The target is CcmA, a cell shape determination protein from Shewanella. The sequence used here may represent a single domain of it.

Target sequence: MFRQKQPANPLSFIAQECHLTGKLIFSGDVLIAGHVSGDIKAQGNVTIEPNGTVDGDILCRELMIAGQLAGKARCKKITLHEQGIFEGDAYCENIEILDGGQFLGYRHREPLTKTPSES

Starting design, a 68-residue minibinder: SRIQTIEFEWDKGEDLTEEQVKAKGLNMASQIAVFDSTGKPYKVVKEKWDIDWENNVAILTLWYEPEQ

Predicted complex (target, then binder):
């Protein structure tokens, strides 16, 4: 085993039965199988599972959508999976829409990711 | 340190007590499970509250450490 350090990014998990409202800020990665109404800011990656829903804005490193997002997303890369539905505005350098993914809205290409949290 | 922050609001017409505000935030926090890369859970070791009564906004900050 070559790993001797703990990963820098913990994984926060919001289970399928959970319903959260507000502005959530995470220092690591987030896996969303439940329902969030509001904003999410994560230092790491965000994944919306097939049964997960987010109604609001997401700011993160990379975003993977297998469930539903209604709102705005700002990150480096968005991957929209087969059953994923994204309705709203994407602010990203790259977007990948897998066969079956549905994007309803506008994509805004960011020339270089704004990184105020990195300075 | 592993830190998470939950910022939330309540309606301006709602007169919530400090106890009710904290219960709301802790209920949301209880719905978030935190794990390391090996699947071991983290535990909350410190919490901090900032409540802005003028704007009906509360910020709950949680510090996490590995359980073992």
């Amino acid at each position: 085993m070559f790993r001797q350090k703990q990963p820098a990014n913990p994984l926060s998990f919001i289970a399928q039965e959970c319903h959260l409202t507000g502005k959530l800020i995470f220092s690591g990665d987030v896996l969303i199988a439940g329902h969030v109404s509001g904003d999410i800011k994560a230092q790491g990656n965000v994944t919306i599972e097939p049964n997960g829903t987010v109604d609001g804005d997401i700011l993160c490193r990379e975003l993977m959508i297998a469930g539903q997002l209604a709102g705005k997303a700002r990150c480096k890369k968005i991957t929209l999976h087969e059953q994923g539905i994204f309705e709203g505005d994407a602010y990203c350098e790259n977007i990948e829409i897998l066969d079956g993914g549905q994007f309803l809205g506008y994509r805004h290409r960011e020339p270089l990711t704004k990184t105020p949290s990195e300075s | 340190s592993r830190i998470q922050t939950i910022e939330f609001e309540w309606d301006k017409g709602e007169d919530l007590t400090e106890e009710q505000v904290k219960a709301k935030g802790l209920n949301m926090a209880s719905q978030i499970a935190v794990f390391d890369s090996t699947g071991k859970p983290y535990k909350v070791v410190k919490e901090k509250w900032d409540i802005d009564w003028e704007n009906n906004v509360a910020i709950l900050t949680l510090w996490y450490e590995p359980e073992q």

The site consists mainly of target strand residues L11 to I14 and H19 to F26, together with neighbouring loops. The binder's first strand forms backbone hydrogen bonds with target K23, I25 and S27, and its second strand with target L11 and F13. Its first helix and the following loop rest against target L20. All structures and outcomes below are computed rather than measured, so each effect on binding is a prediction.

## Step 1: F8->T + M28->Y

In the starting design, F8 on the first strand grazes target T21 and G22, while M28 on the helix lies against target L20. In the model, F8->T + M28->Y appears to impair binding severely. The variant has no reliable placement on the target, and the effects of shrinking one side chain and enlarging the other cannot be separated. Both mutations are discarded.

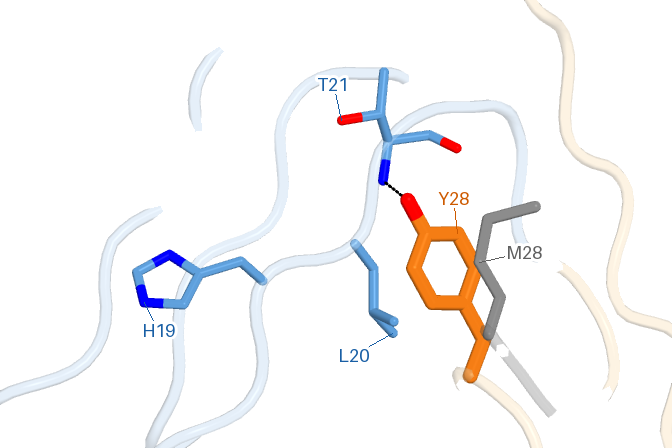
Binder M28->Y beside target H19, L20 and T21, with the old side chain in gray, the new one in orange and target residues in blue. Only one of the repeated predictions is pictured each time, with dashes for its possible hydrogen bonds; some don't hold up in repeat predictions, and the text doesn't count them.

## Step 2: Q4->F + T5->V

On the binder's first strand, Q4 hydrogen-bonds to target S12 and touches target F26, while T5 pairs its backbone with target I25 and packs against it. Q4->F + T5->V is a large predicted loss for binding. No dependable complex emerges to show which mutation is responsible, and the starting design stays.

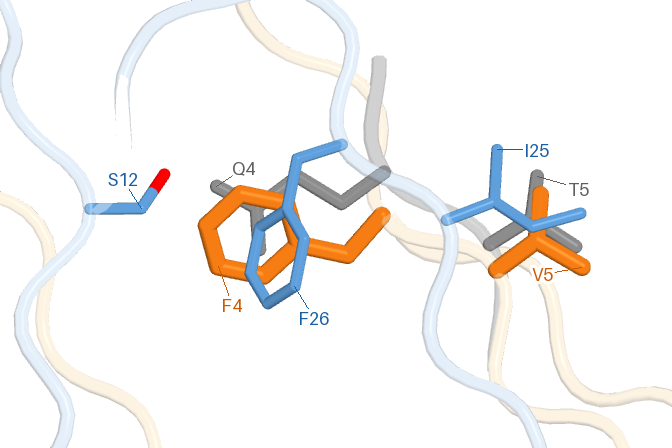
Binder Q4->F + T5->V with target S12, I25 and F26.

## Step 3: Q4->V + A33->E

Binder Q4, next to target S12 and F26, now changes along with second-strand A33, whose backbone pairs with target F13. What Q4->V + A33->E produces is tighter predicted binding, and the variant becomes the best design so far. V4 gives up the hydrogen bond but still meets target F26, and E33 preserves the backbone pairing. Valine favors strands and may suit its aromatic neighbour, although neither mutation can be credited alone.

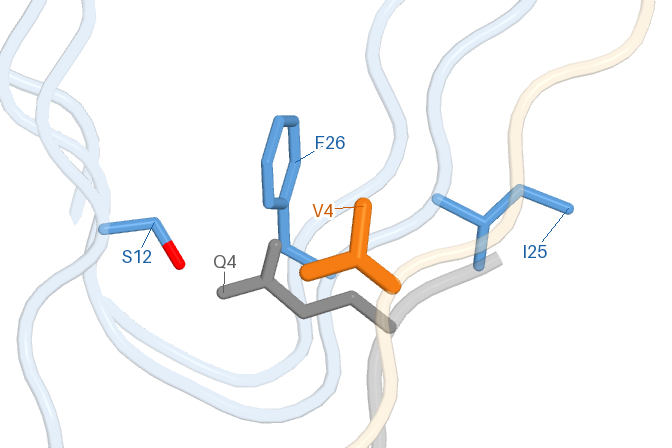
Binder Q4->V near target S12, I25 and F26.

## Step 4: I32->E

I32, in the loop after the binder's helix, nestles against target L20 and F26. The I32->E variant shows a steep loss of predicted affinity and is dropped. Its position on the target is uncertain, plausibly because a carboxylate is costly to bury between hydrophobic side chains.

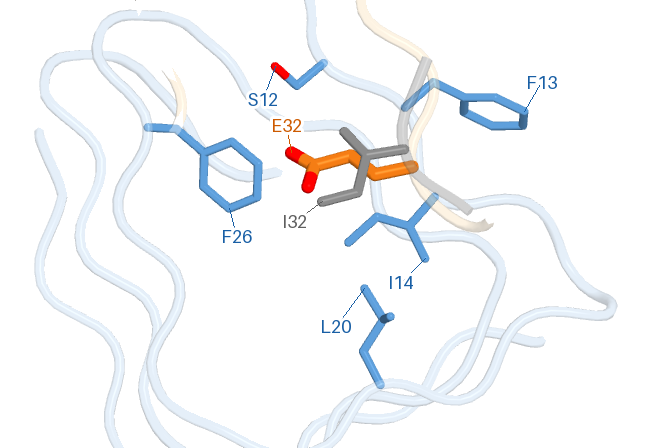
Binder I32->E, overlaid on the earlier design's pose, with target S12, F13, I14, L20 and F26.

## Step 5: T5->Y + V34->Y

Binder T5 lies alongside target I25, and V34 on the second strand touches target S12. T5->Y + V34->Y appears to weaken modelled binding greatly and is not kept. The model settles on no clear arrangement. The rings may crowd the paired strands, but either could be the cause.

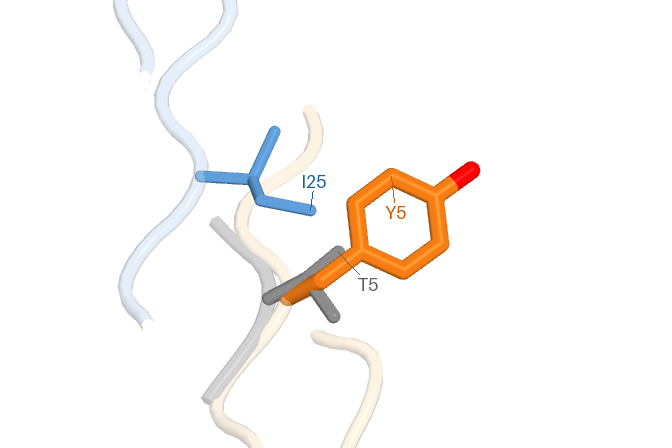
Binder T5->Y, overlaid on the earlier design's pose, beside target I25.

## Step 6: E7->R

E7, on the binder's first strand, meets target K23 through both backbone hydrogen bonding and packing. E7->R is a major loss for predicted binding, so glutamate remains. The variant cannot be placed with confidence. A likely reason is that arginine puts a positive charge beside the lysine, where glutamate offers a complementary one.

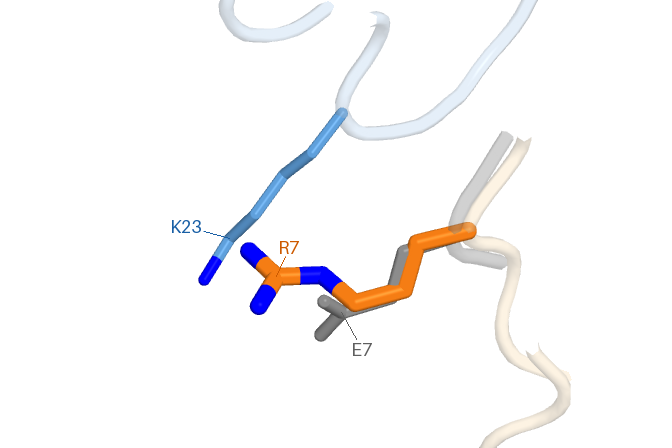
Binder E7->R, overlaid on the earlier design's pose, next to target K23.

## Step 7: T5->F

Binder T5, the strand partner of target I25, now changes alone. T5->F produces much weaker computed binding and is rejected. No trustworthy pose results, which suggests that this position suits a small, beta-branched residue better than a ring, despite the hydrophobic neighbour.

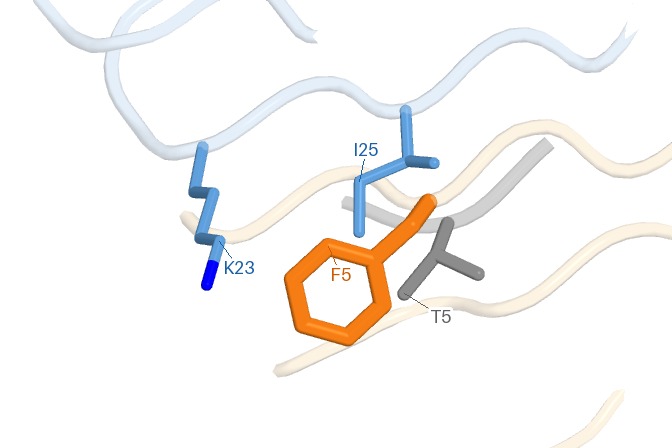
Binder T5->F with target K23 and I25.

## Step 8: E33->Y

Binder E33 engages target F13 through its backbone. For E33->Y, predicted affinity falls sharply, and glutamate is retained. The tyrosine keeps the pairing and adds packing against target F13 and A15, while binder R2 gains a hydrogen bond to the backbone of target A8. These added contacts do not explain the loss.

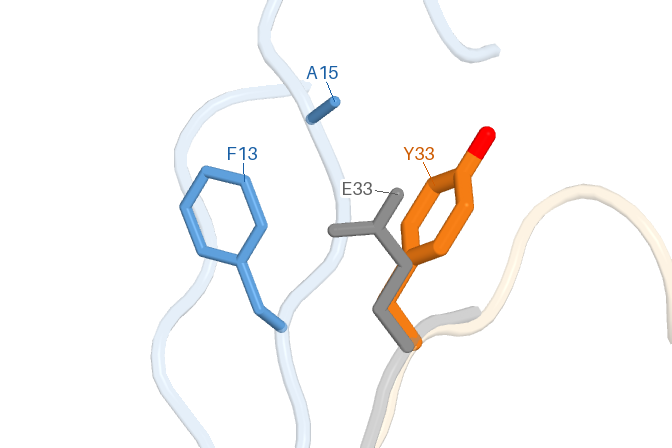
Binder E33->Y beside target F13 and A15.

## Step 9: F35->M + V57->T

On the binder's second strand, F35 pairs with the backbone of target L11 and leans on target F13. V57, on its fourth strand, makes no lasting target contact. F35->M + V57->T appears to improve modelled binding, and both mutations are carried forward. M35 keeps the same contacts and T57 gains none, leaving the improvement unexplained. Flexible methionine may fit more comfortably, or threonine may act through the binder's fold.

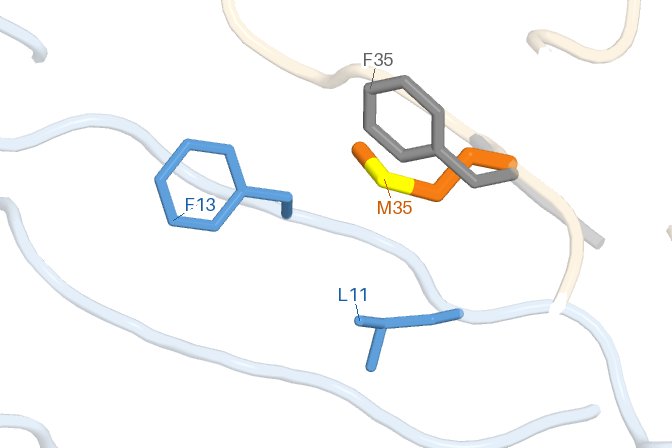
Binder F35->M with target L11 and F13.

## Step 10: T5->F

In the updated binder, T5 still pairs with and packs against target I25. T5->F is again a large predicted loss for binding and is set aside. The complex is once more poorly defined, supporting the inference that a ring fits badly here.

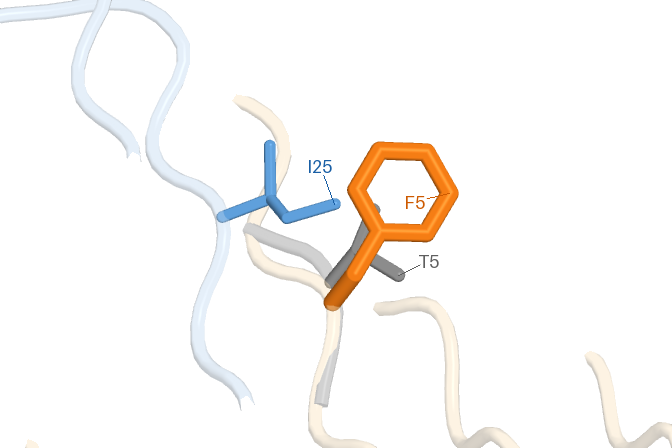
Binder T5->F next to target I25.

## Step 11: M28->L

M28 extends from the binder's helix to target L20. What M28->L produces is far weaker predicted binding, so methionine stays. Leucine still touches target L20, and the contacts offer no explanation. Its branched shape may fit less well than methionine's longer, flexible chain.

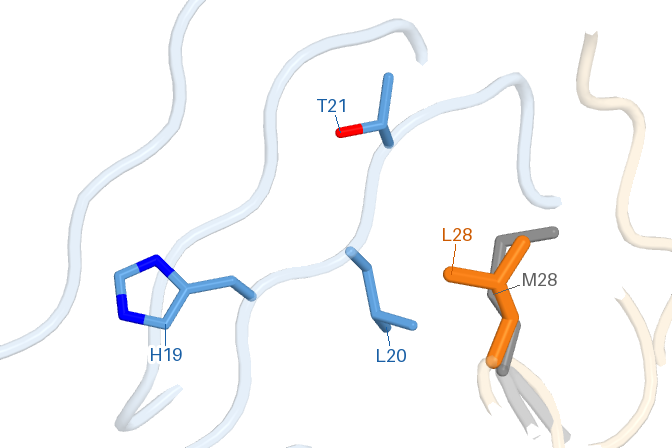
Binder M28->L near target H19, L20 and T21.

## Step 12: E33->F

Binder E33 remains paired with the backbone of target F13. The E33->F variant loses predicted affinity and is not adopted. The pairing survives and the new ring contacts target F13, but binder M35 no longer does. Such competition is not seen with tyrosine, so a shared explanation may be that the position prefers glutamate's charge or flexibility to an aromatic ring.

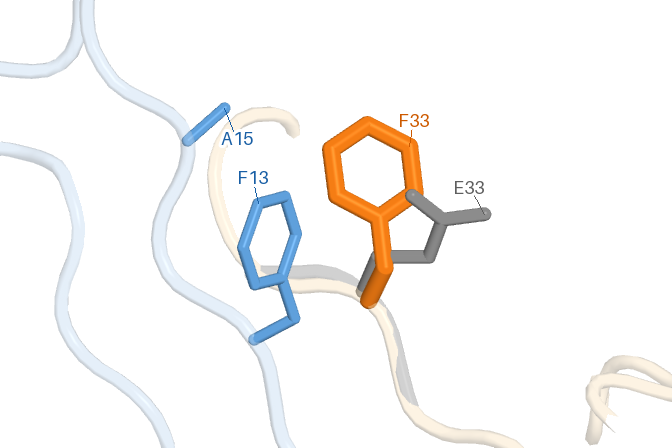
Binder E33->F beside target F13 and A15.

## Step 13: F8->Y + Q31->E

Binder F8 only brushes target T21, whereas Q31 on the helix packs against target C18 and L20 and hydrogen-bonds to the backbone of target H19. F8->Y + Q31->E appears to impair computed binding heavily and is discarded. No convincing pose is found. Glutamate lacks glutamine's hydrogen-bond donor, which could matter, but the tyrosine may also contribute.

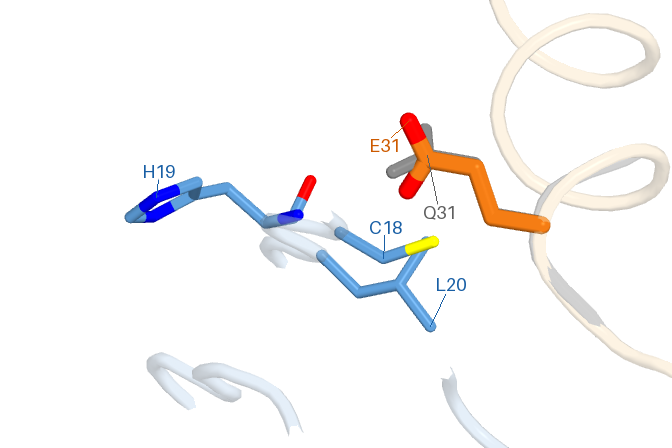
Binder Q31->E with target C18, H19 and L20.

## Step 14: F8->T

Binder F8, at the fringe of the interface by target T21, now changes alone. F8->T is a predicted loss for binding, and phenylalanine is kept. Threonine makes similarly faint contact, and binder M28 now also reaches target T21. The contacts do not account for the decline, but phenylalanine may help support the binder's own structure.

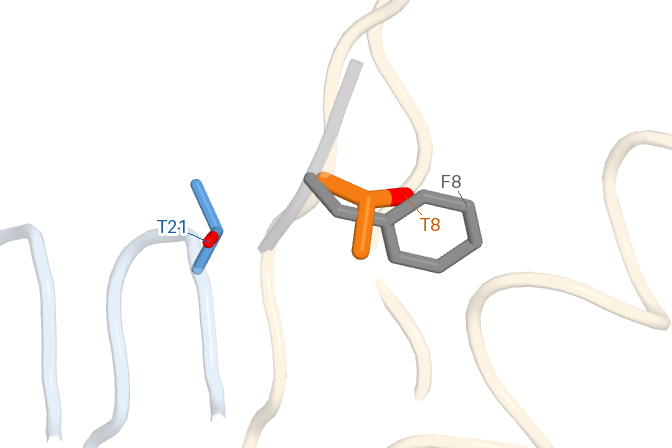
Binder F8->T near target T21.

## Step 15: V4->F + T5->M

Binder V4 rests on target F26, and binder T5 on target I25. V4->F + T5->M produces much weaker modelled binding and is rejected. F4 reaches both target L24 and F26, M5 preserves threonine's contacts, and binder M35 adds packing against target L11. The loss is not evident from these contacts, though the extra bulk might strain the strand pairing.

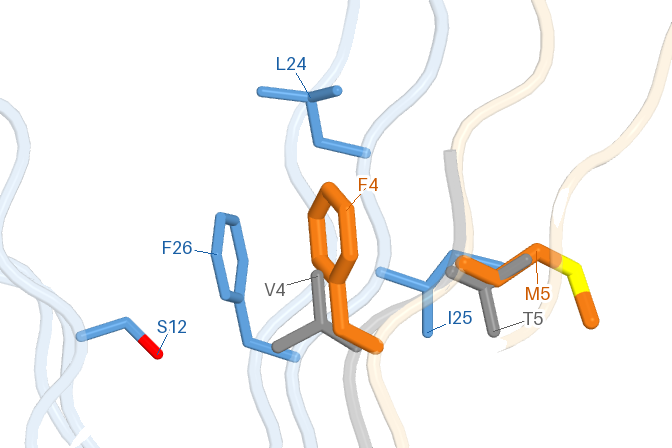
Binder V4->F + T5->M with target S12, L24, I25 and F26.

## Step 16: I3->W

Near the start of the binder's first strand, I3 hydrogen-bonds to target S27 through its backbone. I3->W brings a gain in predicted affinity and joins the best design so far. Tryptophan retains that bonding and spreads over target I25, F26 and S27, while binder M35 gains packing against target L11. The broad indole ring probably covers surface that isoleucine cannot reach.

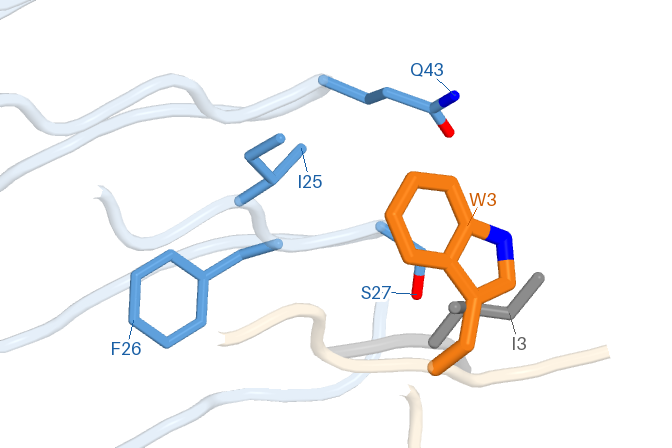
Binder I3->W with target I25, F26, S27 and Q43.

## Step 17: V4->W + I32->F

Binder V4 and I32 both contact target F26, and I32 also meets target L20. V4->W + I32->F appears to damage predicted binding badly, and neither mutation is kept. The binder has no well-defined position, perhaps because the larger side chains compete for space around target F26.

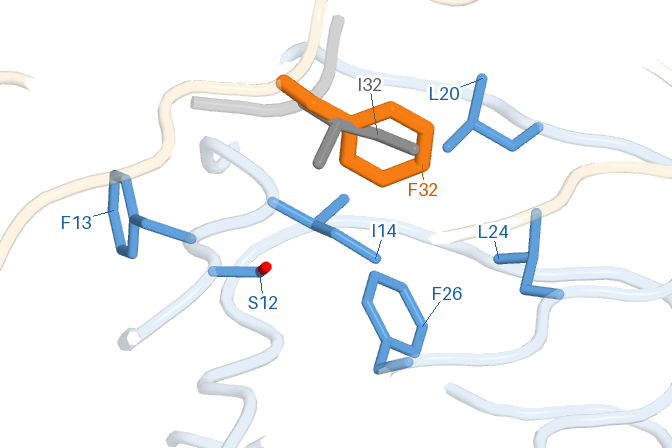
Binder I32->F among target S12, F13, I14, L20, L24 and F26.

## Step 18: R2->N

R2, on the binder's first strand, lies against target P10 and hydrogen-bonds to the backbone of target A8. R2->N is a predicted gain for binding and is carried forward. Asparagine keeps the proline contact but loses the hydrogen bond, so the contacts do not explain the gain. A short, neutral side chain may be easier to accommodate beside this target loop.

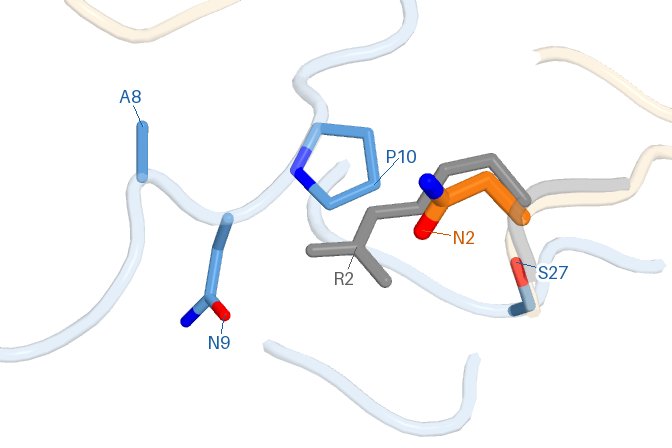
Binder R2->N near target A8, N9, P10 and S27.

## Step 19: V4->Q + T5->H

Binder V4 and T5 still meet target F26 and I25, respectively. The V4->Q + T5->H variant shows a large drop in predicted affinity and is discarded. Both positions keep their contacts, but glutamine does not recover its original hydrogen bond to target S12. Binder I32 now touches target S12, and binder E7 stops packing against target K23, hinting at an unfavorable shift along the interface.

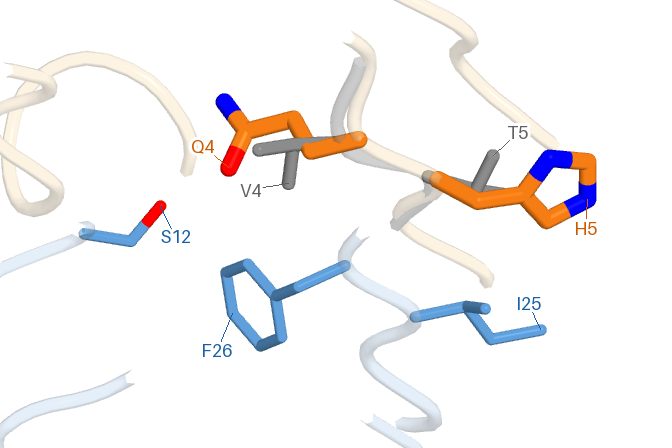
Binder V4->Q + T5->H with target S12, I25 and F26.

## The resulting design

The best design overall carries R2->N + I3->W + Q4->V + A33->E + F35->M + V57->T. It is predicted to bind far better than the starting design, and its interface is modelled with confidence.

Final sequence: SNWVTIEFEWDKGEDLTEEQVKAKGLNMASQIEVMDSTGKPYKVVKEKWDIDWENNTAILTLWYEPEQ

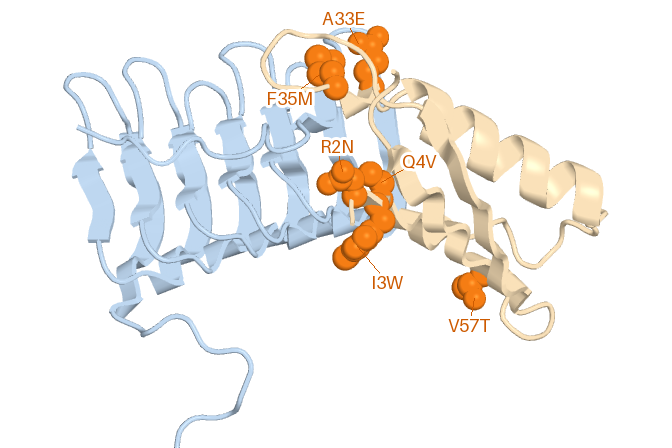
The final complex, with the target in pale blue, the binder in pale orange and side chains that differ from the start as orange spheres.

The predictions favor a binder that pairs its backbone with both target strands: binder positions 3, 5 and 7 with target S27, I25 and K23, and positions 33 and 35 with target F13 and L11. On the first strand, they favor asparagine over arginine at 2, a broad aromatic at 3, compact threonine at 5, acidic glutamate at 7 and phenylalanine at 8. Binder V4, I6, M28 and I32 supply nonaromatic, hydrophobic packing against target L20, L24 and F26, while binder Q31 offers an amide to the backbone of target H19 and binder Y42 covers target P10. The binder's V4, E33, M35 and T57 all arrive in paired mutations, so their individual gains over the starting residues are uncertain.

The predictions disfavor a negative charge at binder position 32, a positive charge at 7, leucine at 28 and aromatic rings at 5 or 33. Large rings at 4 also fare poorly, though they are tested only alongside other mutations. Added contact alone is a poor guide against this target, as the only enlargement that improves predicted binding by itself is tryptophan at position 3.